# Side-chain swaps in an antibody Fv designed against Hfq

Target, the RNA-binding protein Hfq from an Alphaproteobacteria bacterium: MKDSFQIHDAFLNACRKEKQQVTVFLVNGVKLQGVVSAFDGFAVLLRRSAQTQLVYKHSIATIVPAGSVDIFGKNTEDSAMSYEGDLQIA

Starting antibody Fv: VH: EVQLVQSGAEVKKPGSSVKVSCKASGGTFGIYVLSWVRQAPGQGLEWMGGYFHLRATTNYAQKFQGRVTITADESTSTAYMELSSLRSEDTAVYYCARIEHYFSSGDDGQLIIKSYWGQGTLVTVSS VL: DIQMTQSPSSLSASVGDRVTITCRASQSVNDQLNWYQQKPGKAPKLLIYDASNLESGVPSRFSGSGSGTDFTLTISSLQPEDFATYYCQQDGDLPRTFGQGTKLEIK

This is the structural model for those sequences.
Amino acid sequence: MKDSFQIHDAFLNACRKEKQQVTVFLVNGVKLQGVVSAFDGFAVLLRRSAQTQLVYKHSIATIVPAGSVDIFGKNTEDSAMSYEGDLQIA
Amino acid sequence: EVQLVQSGAEVKKPGSSVKVSCKASGGTFGIYVLSWVRQAPGQGLEWMGGYFHLRATTNYAQKFQGRVTITADESTSTAYMELSSLRSEDTAVYYCARIEHYFSSGDDGQLIIKSYWGQGTLVTVSS
Amino acid sequence: DIQMTQSPSSLSASVGDRVTITCRASQSVNDQLNWYQQKPGKAPKLLIYDASNLESGVPSRFSGSGSGTDFTLTISSLQPEDFATYYCQQDGDLPRTFGQGTKLEIK
Repeated sequence: MKDSFQIHDAFLNACRKEKQQVTVFLVNGVKLQGVVSAFDGFAVLLRRSAQTQLVYKHSIATIVPAGSVDIFGKNTEDSAMSYEGDLQIA
Repeated sequence: EVQLVQSGAEVKKPGSSVKVSCKASGGTFGIYVLSWVRQAPGQGLEWMGGYFHLRATTNYAQKFQGRVTITADESTSTAYMELSSLRSEDTAVYYCARIEHYFSSGDDGQLIIKSYWGQGTLVTVSS
Repeated sequence: DIQMTQSPSSLSASVGDRVTITCRASQSVNDQLNWYQQKPGKAPKLLIYDASNLESGVPSRFSGSGSGTDFTLTISSLQPEDFATYYCQQDGDLPRTFGQGTKLEIK
């Protein structure tokens, strides 16, 4: 299963689980802020107040969380496959 | 801290072009956006276009699309704005402005924004 | 383009007064609204970013509030050095746009 690990998905999942405020810079320099509520292989849902934005991954230049994130967290209670999981048919 | 120094004032004839430089010194390693903003005599501020350093992308206000070109030379820390087909209404002070974004390495990951402006370059367009 | 409308266009006030300047966006910019101060012959200086955050070194008498389309800059106790023109500017969308400015004169 380790050959399907992708650091960008682990990072997004850590941000989602910890409900981190993130700053997202798009490739054109537009800045977005919010909390990652969901993501899949192509897109990220970013929630700010009552607004939800669908942001395509290919439009993202960088994502900066407000606090530390642990992308190699424990694999006991939390499913390591909580992101879309369709990339890993087990 | 960052300092921005622009090239000197210019007097131009209608129909010509002007290229204004903006040299950054003392820079830090923040994520930044550079903007070019002009101000005609007695008027407000007008955004012309920008440069996002992380992806080297440029964007222009529609009013200037086709007449303005923004470039950057990272090796000399200098950005340029070239405005072509000058008209008398292009007489203005032209500013470069750099918005730096710093992310604290502390537990709260605080975003800190610093804004740096050049001294302005007067471009006068007259016959 | 997102239009930014400031009110008032100018005002006069005395040292010690509380001053309020408003800015309205033609559509939501969330909290991506900045306030600049400009003195004659000088480049603009950032005061407030993202509606309510003071830039480093800006005196605490300045504050910003609002979200969506309606924003306010407040100077709680006006000082002589606050004579300037104030601009709001949105950076939630491209092109970035400025308000028309508010000239503050000290009596």

Binder residues are labelled HC (heavy chain) or LC (light chain), and numbering is sequential along each chain rather than following an antibody scheme. All structures and outcomes here are computed predictions, and none is a measurement.

The site spans several Hfq strands and their adjoining loops. In the starting model, HC I31, HC F52, HC H101 and HC F103 gather around target F25, while CDR-H2 and CDR-L3 meet the turn at target V27 to G29. CDR-H3 reaches the backbone of target A66. On the polar side of the site, LC D31 and LC D50 form salt bridges with target R48 and K31, respectively.

Each candidate is compared with the baseline, the best design up to that point, beginning with the starting Fv.

## HC D107S + HC G109N + LC R96W

In CDR-H3, HC D107 grazes target G67 and S68, and HC G109 shares a backbone hydrogen bond with target A66. LC R96, in CDR-L3, lightly contacts target G29 and V30. In this variant, predicted recognition of Hfq is poorer, and the baseline stands. The complex cannot be modelled reliably, so the contacts do not reveal which swap is responsible.

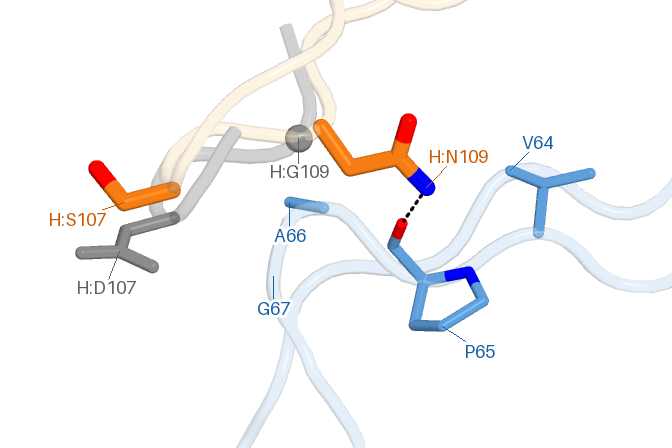
HC G109N and HC D107S are shown with target V64 to G67, with old side chains in gray, new ones in orange and target residues in blue. In every panel, a dashed line is a polar contact in that particular model; the text counts only contacts that most of the models share.

## HC D108P

HC D108, in CDR-H3, makes only marginal contact with target A66 and G67. Relative to the baseline, HC D108P makes the Fv a poorer predicted binder, and it is dropped. No dependable pose emerges. Because the aspartate contributes little direct contact, the cost may lie in how proline constrains this version of the loop.

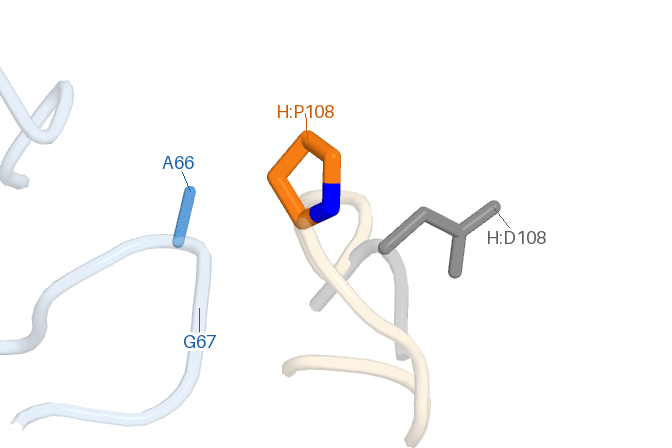
HC D108P is shown beside target A66 and G67.

## HC F52L + HC L54K

Both positions are in CDR-H2. HC F52 lies against target F25, V27, N28, G29 and A61, and HC L54 rests on target T62. In predicted binding, the variant is severely impaired and is not kept. Its placement on Hfq is uncertain. Leucine probably covers less surface than the aromatic ring, and lysine brings charge to a packing position, but the two effects cannot be separated.

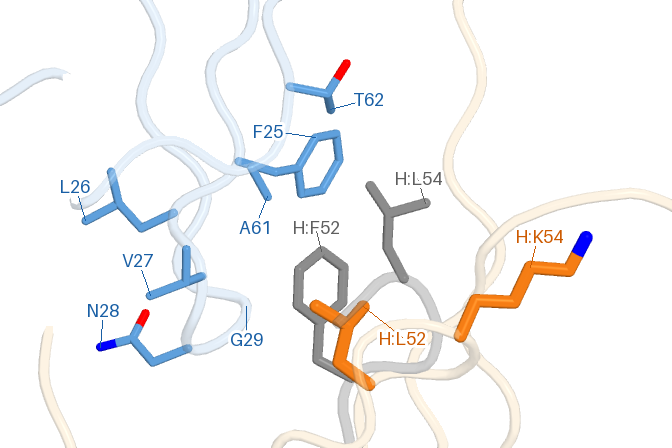
HC F52L + HC L54K is laid onto the baseline pose, with target F25 to G29, A61 and T62.

## HC F103W

HC F103, in CDR-H3, covers a largely nonpolar strand patch formed by target T23, F25 and V64. The swap seems to hurt predicted binding, so phenylalanine stays. The model offers no trustworthy contacts for the tryptophan. Since aromatic character is preserved, the likely problem is the size or shape of the indole ring.

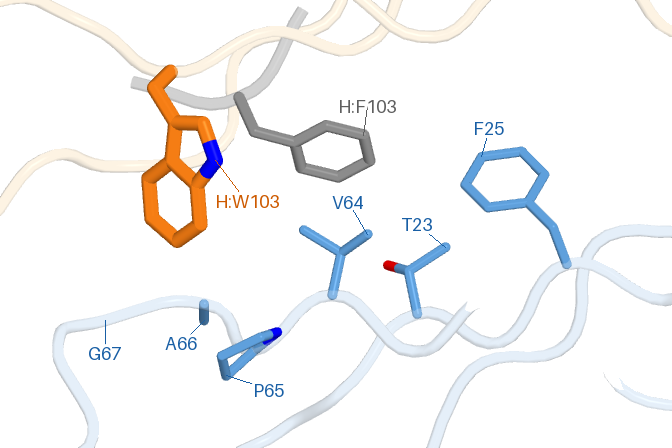
HC F103W is shown with target T23, F25 and V64 to G67.

## HC R55A

HC R55, in CDR-H2, leans against target V27 and A61. In the HC R55A variant, predicted recognition of Hfq is better, and this candidate becomes the baseline. HC A55 keeps the contact with target V27 and gives up the one with A61. The arginine has no salt bridge to this nonpolar patch, so a methyl group may supply the useful packing without the cost of confining a long, charged side chain.

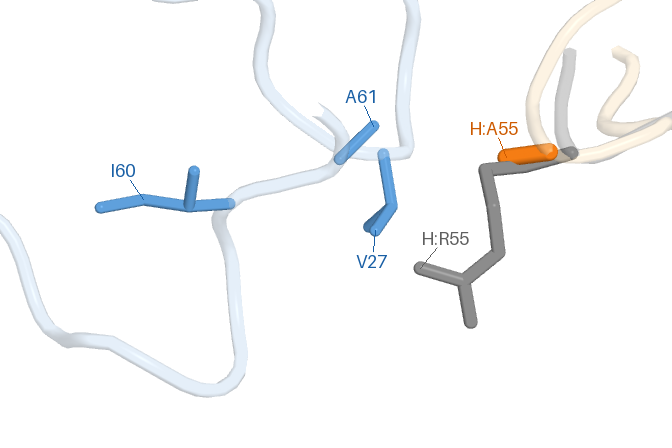
HC R55A is shown with target V27, I60 and A61.

## HC I31N + HC F103G + LC D50E

HC I31, in CDR-H1, contacts target F25, and HC F103 covers target T23, F25 and V64. LC D50, in CDR-L2, pairs with target K31. Relative to the baseline, these swaps make a far poorer predicted binder and are discarded. The Fv finds no well-defined position on Hfq. Stripping hydrophobic cover from target F25 is a plausible cause, although the longer glutamate could also disturb the salt bridge.

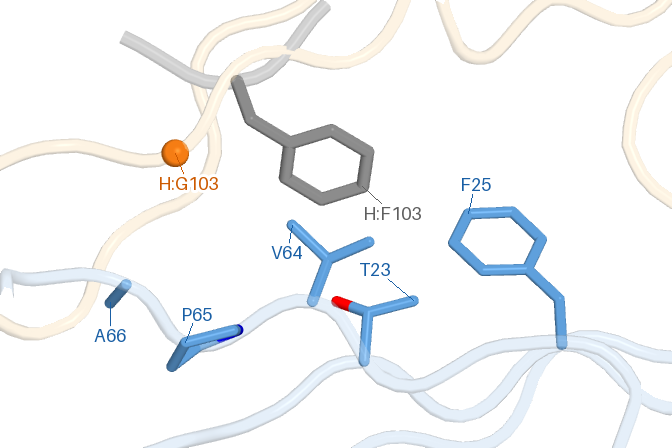
HC F103G is shown with target T23, F25, V64, P65 and A66.

## HC G109R + LC N30I

HC G109 holds target A66 through a backbone hydrogen bond, while LC N30, in CDR-L1, has no consistent contact with Hfq. In predicted binding, the variant is improved, and both swaps enter the baseline.

HC R109 preserves the backbone bond, lies against target A66 and adds a hydrogen bond to the backbone of target P65. LC I30 gains contact with target Q53. Each swap appears to extend a different edge of the interface, so the gain could come from either or both.

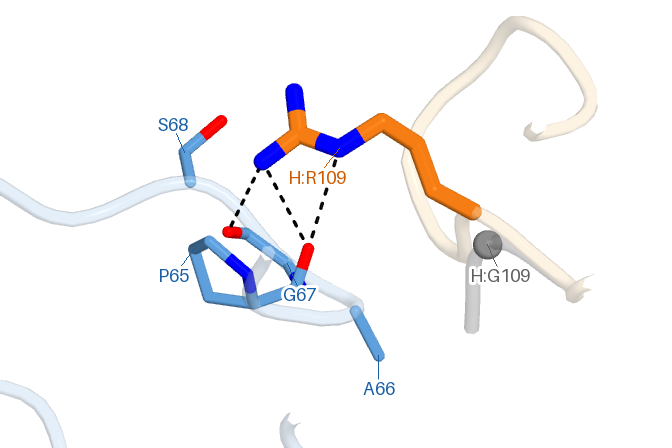
HC G109R is shown with target P65, A66, G67 and S68.

## HC D107E + HC D108P

HC D107 skims target A66, G67 and S68, and HC D108 just reaches target A66. The pair seems to do little to predicted binding, and the baseline is retained.

HC E107 settles against target G67 and S68 and hydrogen-bonds to both the backbone and side chain of that serine. HC P108 remains marginal. Elsewhere, LC I30 gains packing with target Q51 and LC D31 with target R48, while HC F52 loses target A61. The new hydrogen bonds may be worth little more than the bonds to water they replace. The earlier proline penalty is not evident, perhaps because the neighbouring loop residues now differ.

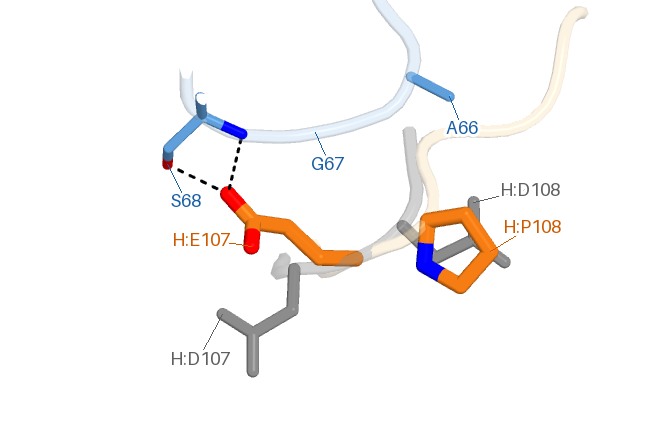
HC D107E + HC D108P is shown with target A66, G67 and S68.

## LC Q32N

LC Q32, in CDR-L1, hydrogen-bonds to the backbone of target K31. In the LC Q32N variant, predicted recognition is essentially intact, and the baseline stays as it is. LC N32 bonds to the same backbone, which suggests that an amide of either length can serve here.

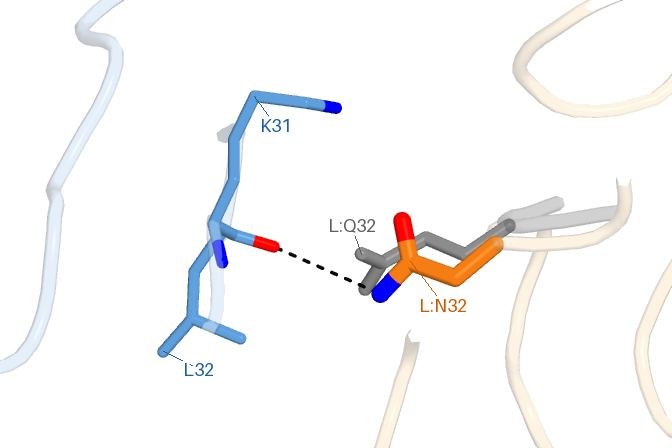
LC Q32N is shown with target K31 and L32.

## HC F52Q + LC I30V

HC F52 spans target F25, V27 to G29 and A61, and LC I30 contacts target Q53. Relative to the baseline, this pair makes a much poorer predicted binder and is rejected. The pose is too uncertain to assign contacts. Both candidates that replace HC F52 fare very badly, pointing to a need for its broad, nonpolar ring, though each also carries a second swap.

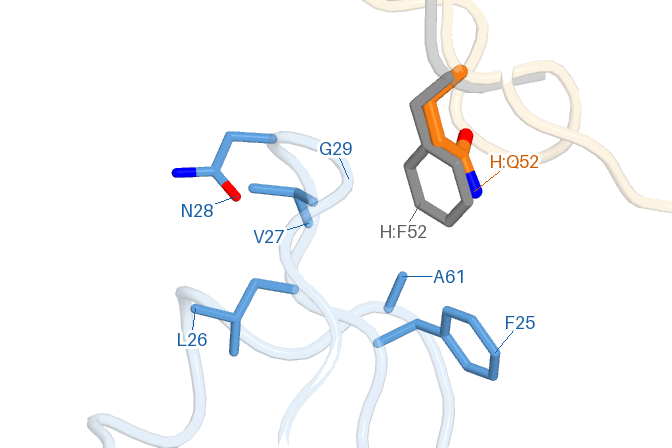
HC F52Q is laid onto the baseline pose, with target F25 to G29 and A61.

## HC D107N + HC R109Q + LC D50N

HC D107 brushes target A66 to S68, HC R109 engages target P65 and A66, and LC D50 forms the salt bridge with target K31. In predicted binding, the variant is impaired, and none of the swaps is carried forward.

HC N107 stays peripheral. HC Q109 keeps the contacts with target A66 but loses the hydrogen bond to target P65. LC N50 exchanges the salt bridge for hydrogen bonds to target K31 and Q33. The missing charge pair and the missing backbone bond are both reasonable explanations.

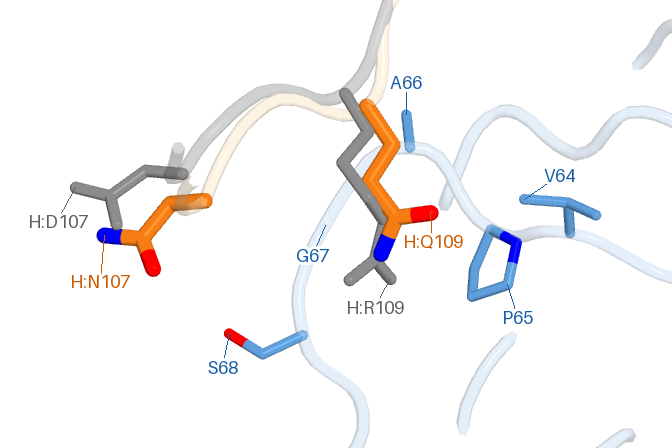
HC R109Q and HC D107N are shown with target V64 to S68.

## HC L54Y

HC L54 rests on target T62, close to HC F52 in CDR-H2. The swap seems to hurt predicted binding greatly, so leucine remains. HC Y54 sits against target F25 and G29 instead, with a hydrogen bond to the backbone of that glycine. Meanwhile, HC F52 loses its contacts with target F25, V27 and N28. The tyrosine apparently competes for the same surface, and its new contacts do not seem to repay those it displaces.

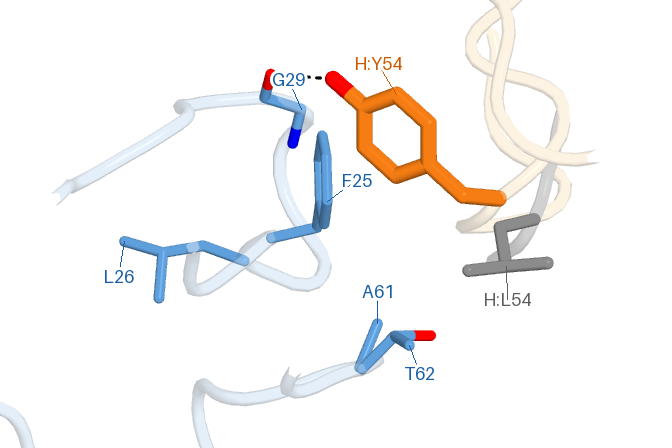
HC L54Y is shown with target F25, L26, G29, A61 and T62.

## HC D107E + LC L94R

HC D107 lies at the fringe of target A66 to S68, and LC L94, in CDR-L3, nestles against target N28 and V30. In this variant, predicted recognition of Hfq is poorer, and the baseline holds.

HC E107 remains in light contact. LC R94 still meets target V30 but trades packing against N28 for hydrogen bonds to the backbone of target N28 and G29. LC I30 also gains contact with target Q51, and LC Q32 adds a hydrogen bond to target K31. Moving a charge out of water and into the leucine's place may cost more than these bonds return.

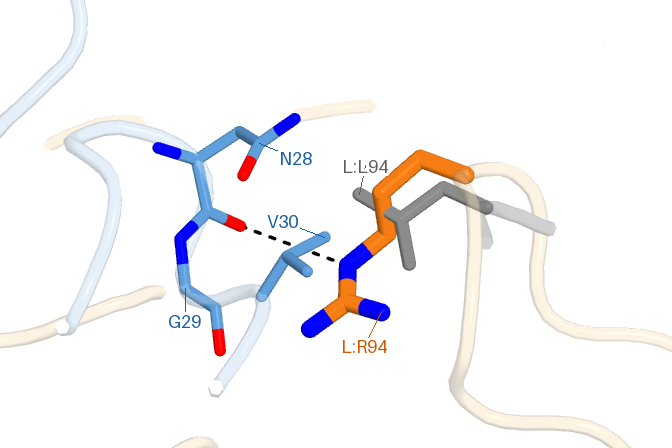
LC L94R is shown with target N28, G29 and V30.

## HC H101Y + LC V29I + LC G92A

In the baseline, HC H101 of CDR-H3 contacts target F25 and K31. LC V29, in CDR-L1, has no stable contact with Hfq, and LC G92, in CDR-L3, grazes target V30. Relative to the baseline, these swaps make a better predicted binder, and all three are adopted.

Each new residue keeps its predecessor's pattern of contact. Elsewhere, LC I30 gains target R48 and HC F52 loses target A61. These shifts do not clearly explain the gain. Tyrosine may fit more fully against target F25 and K31, or the LC swaps may steady their loops, but no single swap can be credited.

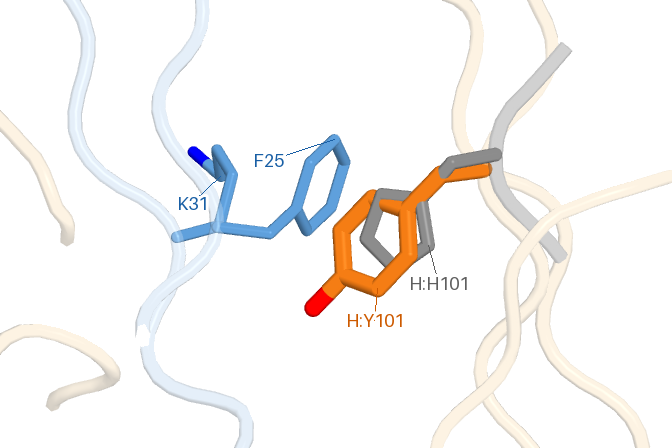
HC H101Y is shown with target F25 and K31.

## HC D107E

HC D107 still makes only glancing contact with target A66, G67 and S68. The swap seems to do essentially nothing to predicted binding and is not adopted. HC E107 skims target A66 and G67, as might be expected at a peripheral position that accepts either acid. Although the baseline has since changed, this result suggests that LC L94R is the costly member of the earlier pair.

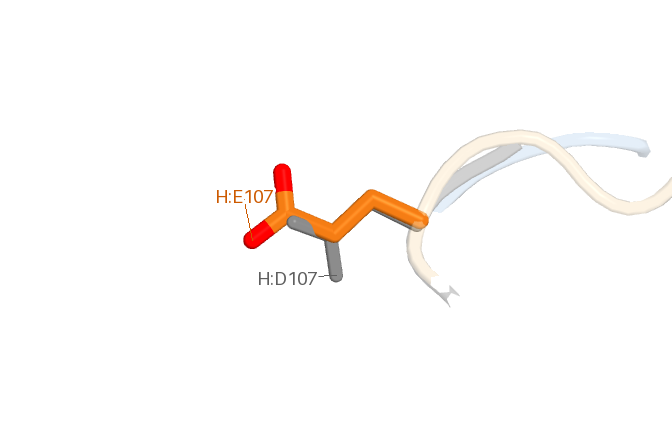
HC D107E is shown with no target residue near enough to be drawn.

## The resulting design

The best design overall: VH: EVQLVQSGAEVKKPGSSVKVSCKASGGTFGIYVLSWVRQAPGQGLEWMGGYFHLAATTNYAQKFQGRVTITADESTSTAYMELSSLRSEDTAVYYCARIEYYFSSGDDRQLIIKSYWGQGTLVTVSS VL: DIQMTQSPSSLSASVGDRVTITCRASQSIIDQLNWYQQKPGKAPKLLIYDASNLESGVPSRFSGSGSGTDFTLTISSLQPEDFATYYCQQDADLPRTFGQGTKLEIK

It carries HC R55A + HC H101Y + HC G109R + LC V29I + LC N30I + LC G92A. It is predicted to bind far better than the starting Fv, although confidence in the modelled interface is moderate. Several unchanged residues also take part in this model. HC V33 meets target G29, HC L111 meets target K31, LC S28 hydrogen-bonds to target Q51, and LC R96 bonds to the backbone of target G29.

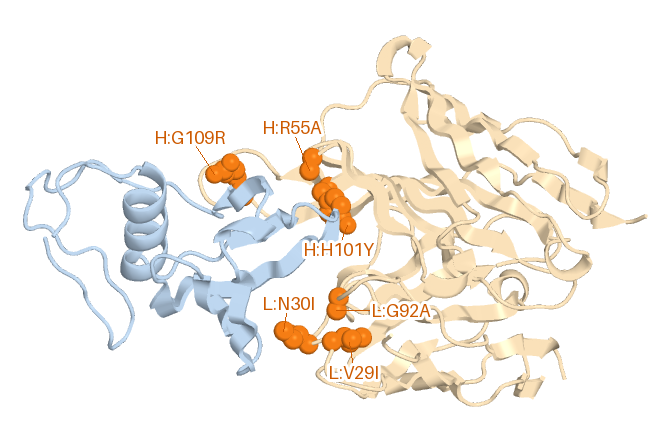
The final complex is shown with Hfq in pale blue, the Fv in pale orange and the side chains that differ from the start as orange spheres.

## What Hfq wants from a binder

The predictions favor a hydrophobic, aromatic cluster around target F25. Phenylalanines at HC 52 and HC 103 appear to carry it, supported by isoleucine at HC 31 and tyrosine at HC 101. Beside this cluster, they favor modest nonpolar side chains: leucine at HC 54 against target T62, alanine at HC 55 against target V27, and leucine at LC 94 against target N28 and V30.

Around the edge, the favored design keeps aspartates at LC 31 and LC 50 opposite target R48 and K31, and an amide at LC 32 for the backbone of target K31. Arginine at HC 109, reaching target P65 and A66, and isoleucine at LC 30, against target R48 and Q53, are supported as a pair. HC 107 accepts either acid.

The predictions argue against bulkier rings at HC 54 or HC 103, and proline at HC 108 brings no benefit. Combined swaps also suggest avoiding loss of the ring at HC 52 or HC 103, positive charge at HC 54 or LC 94, and neutralization of LC D50. Added hydrogen bonds are not enough by themselves to improve predicted binding, especially when they displace existing packing around target F25 and the neighbouring turn.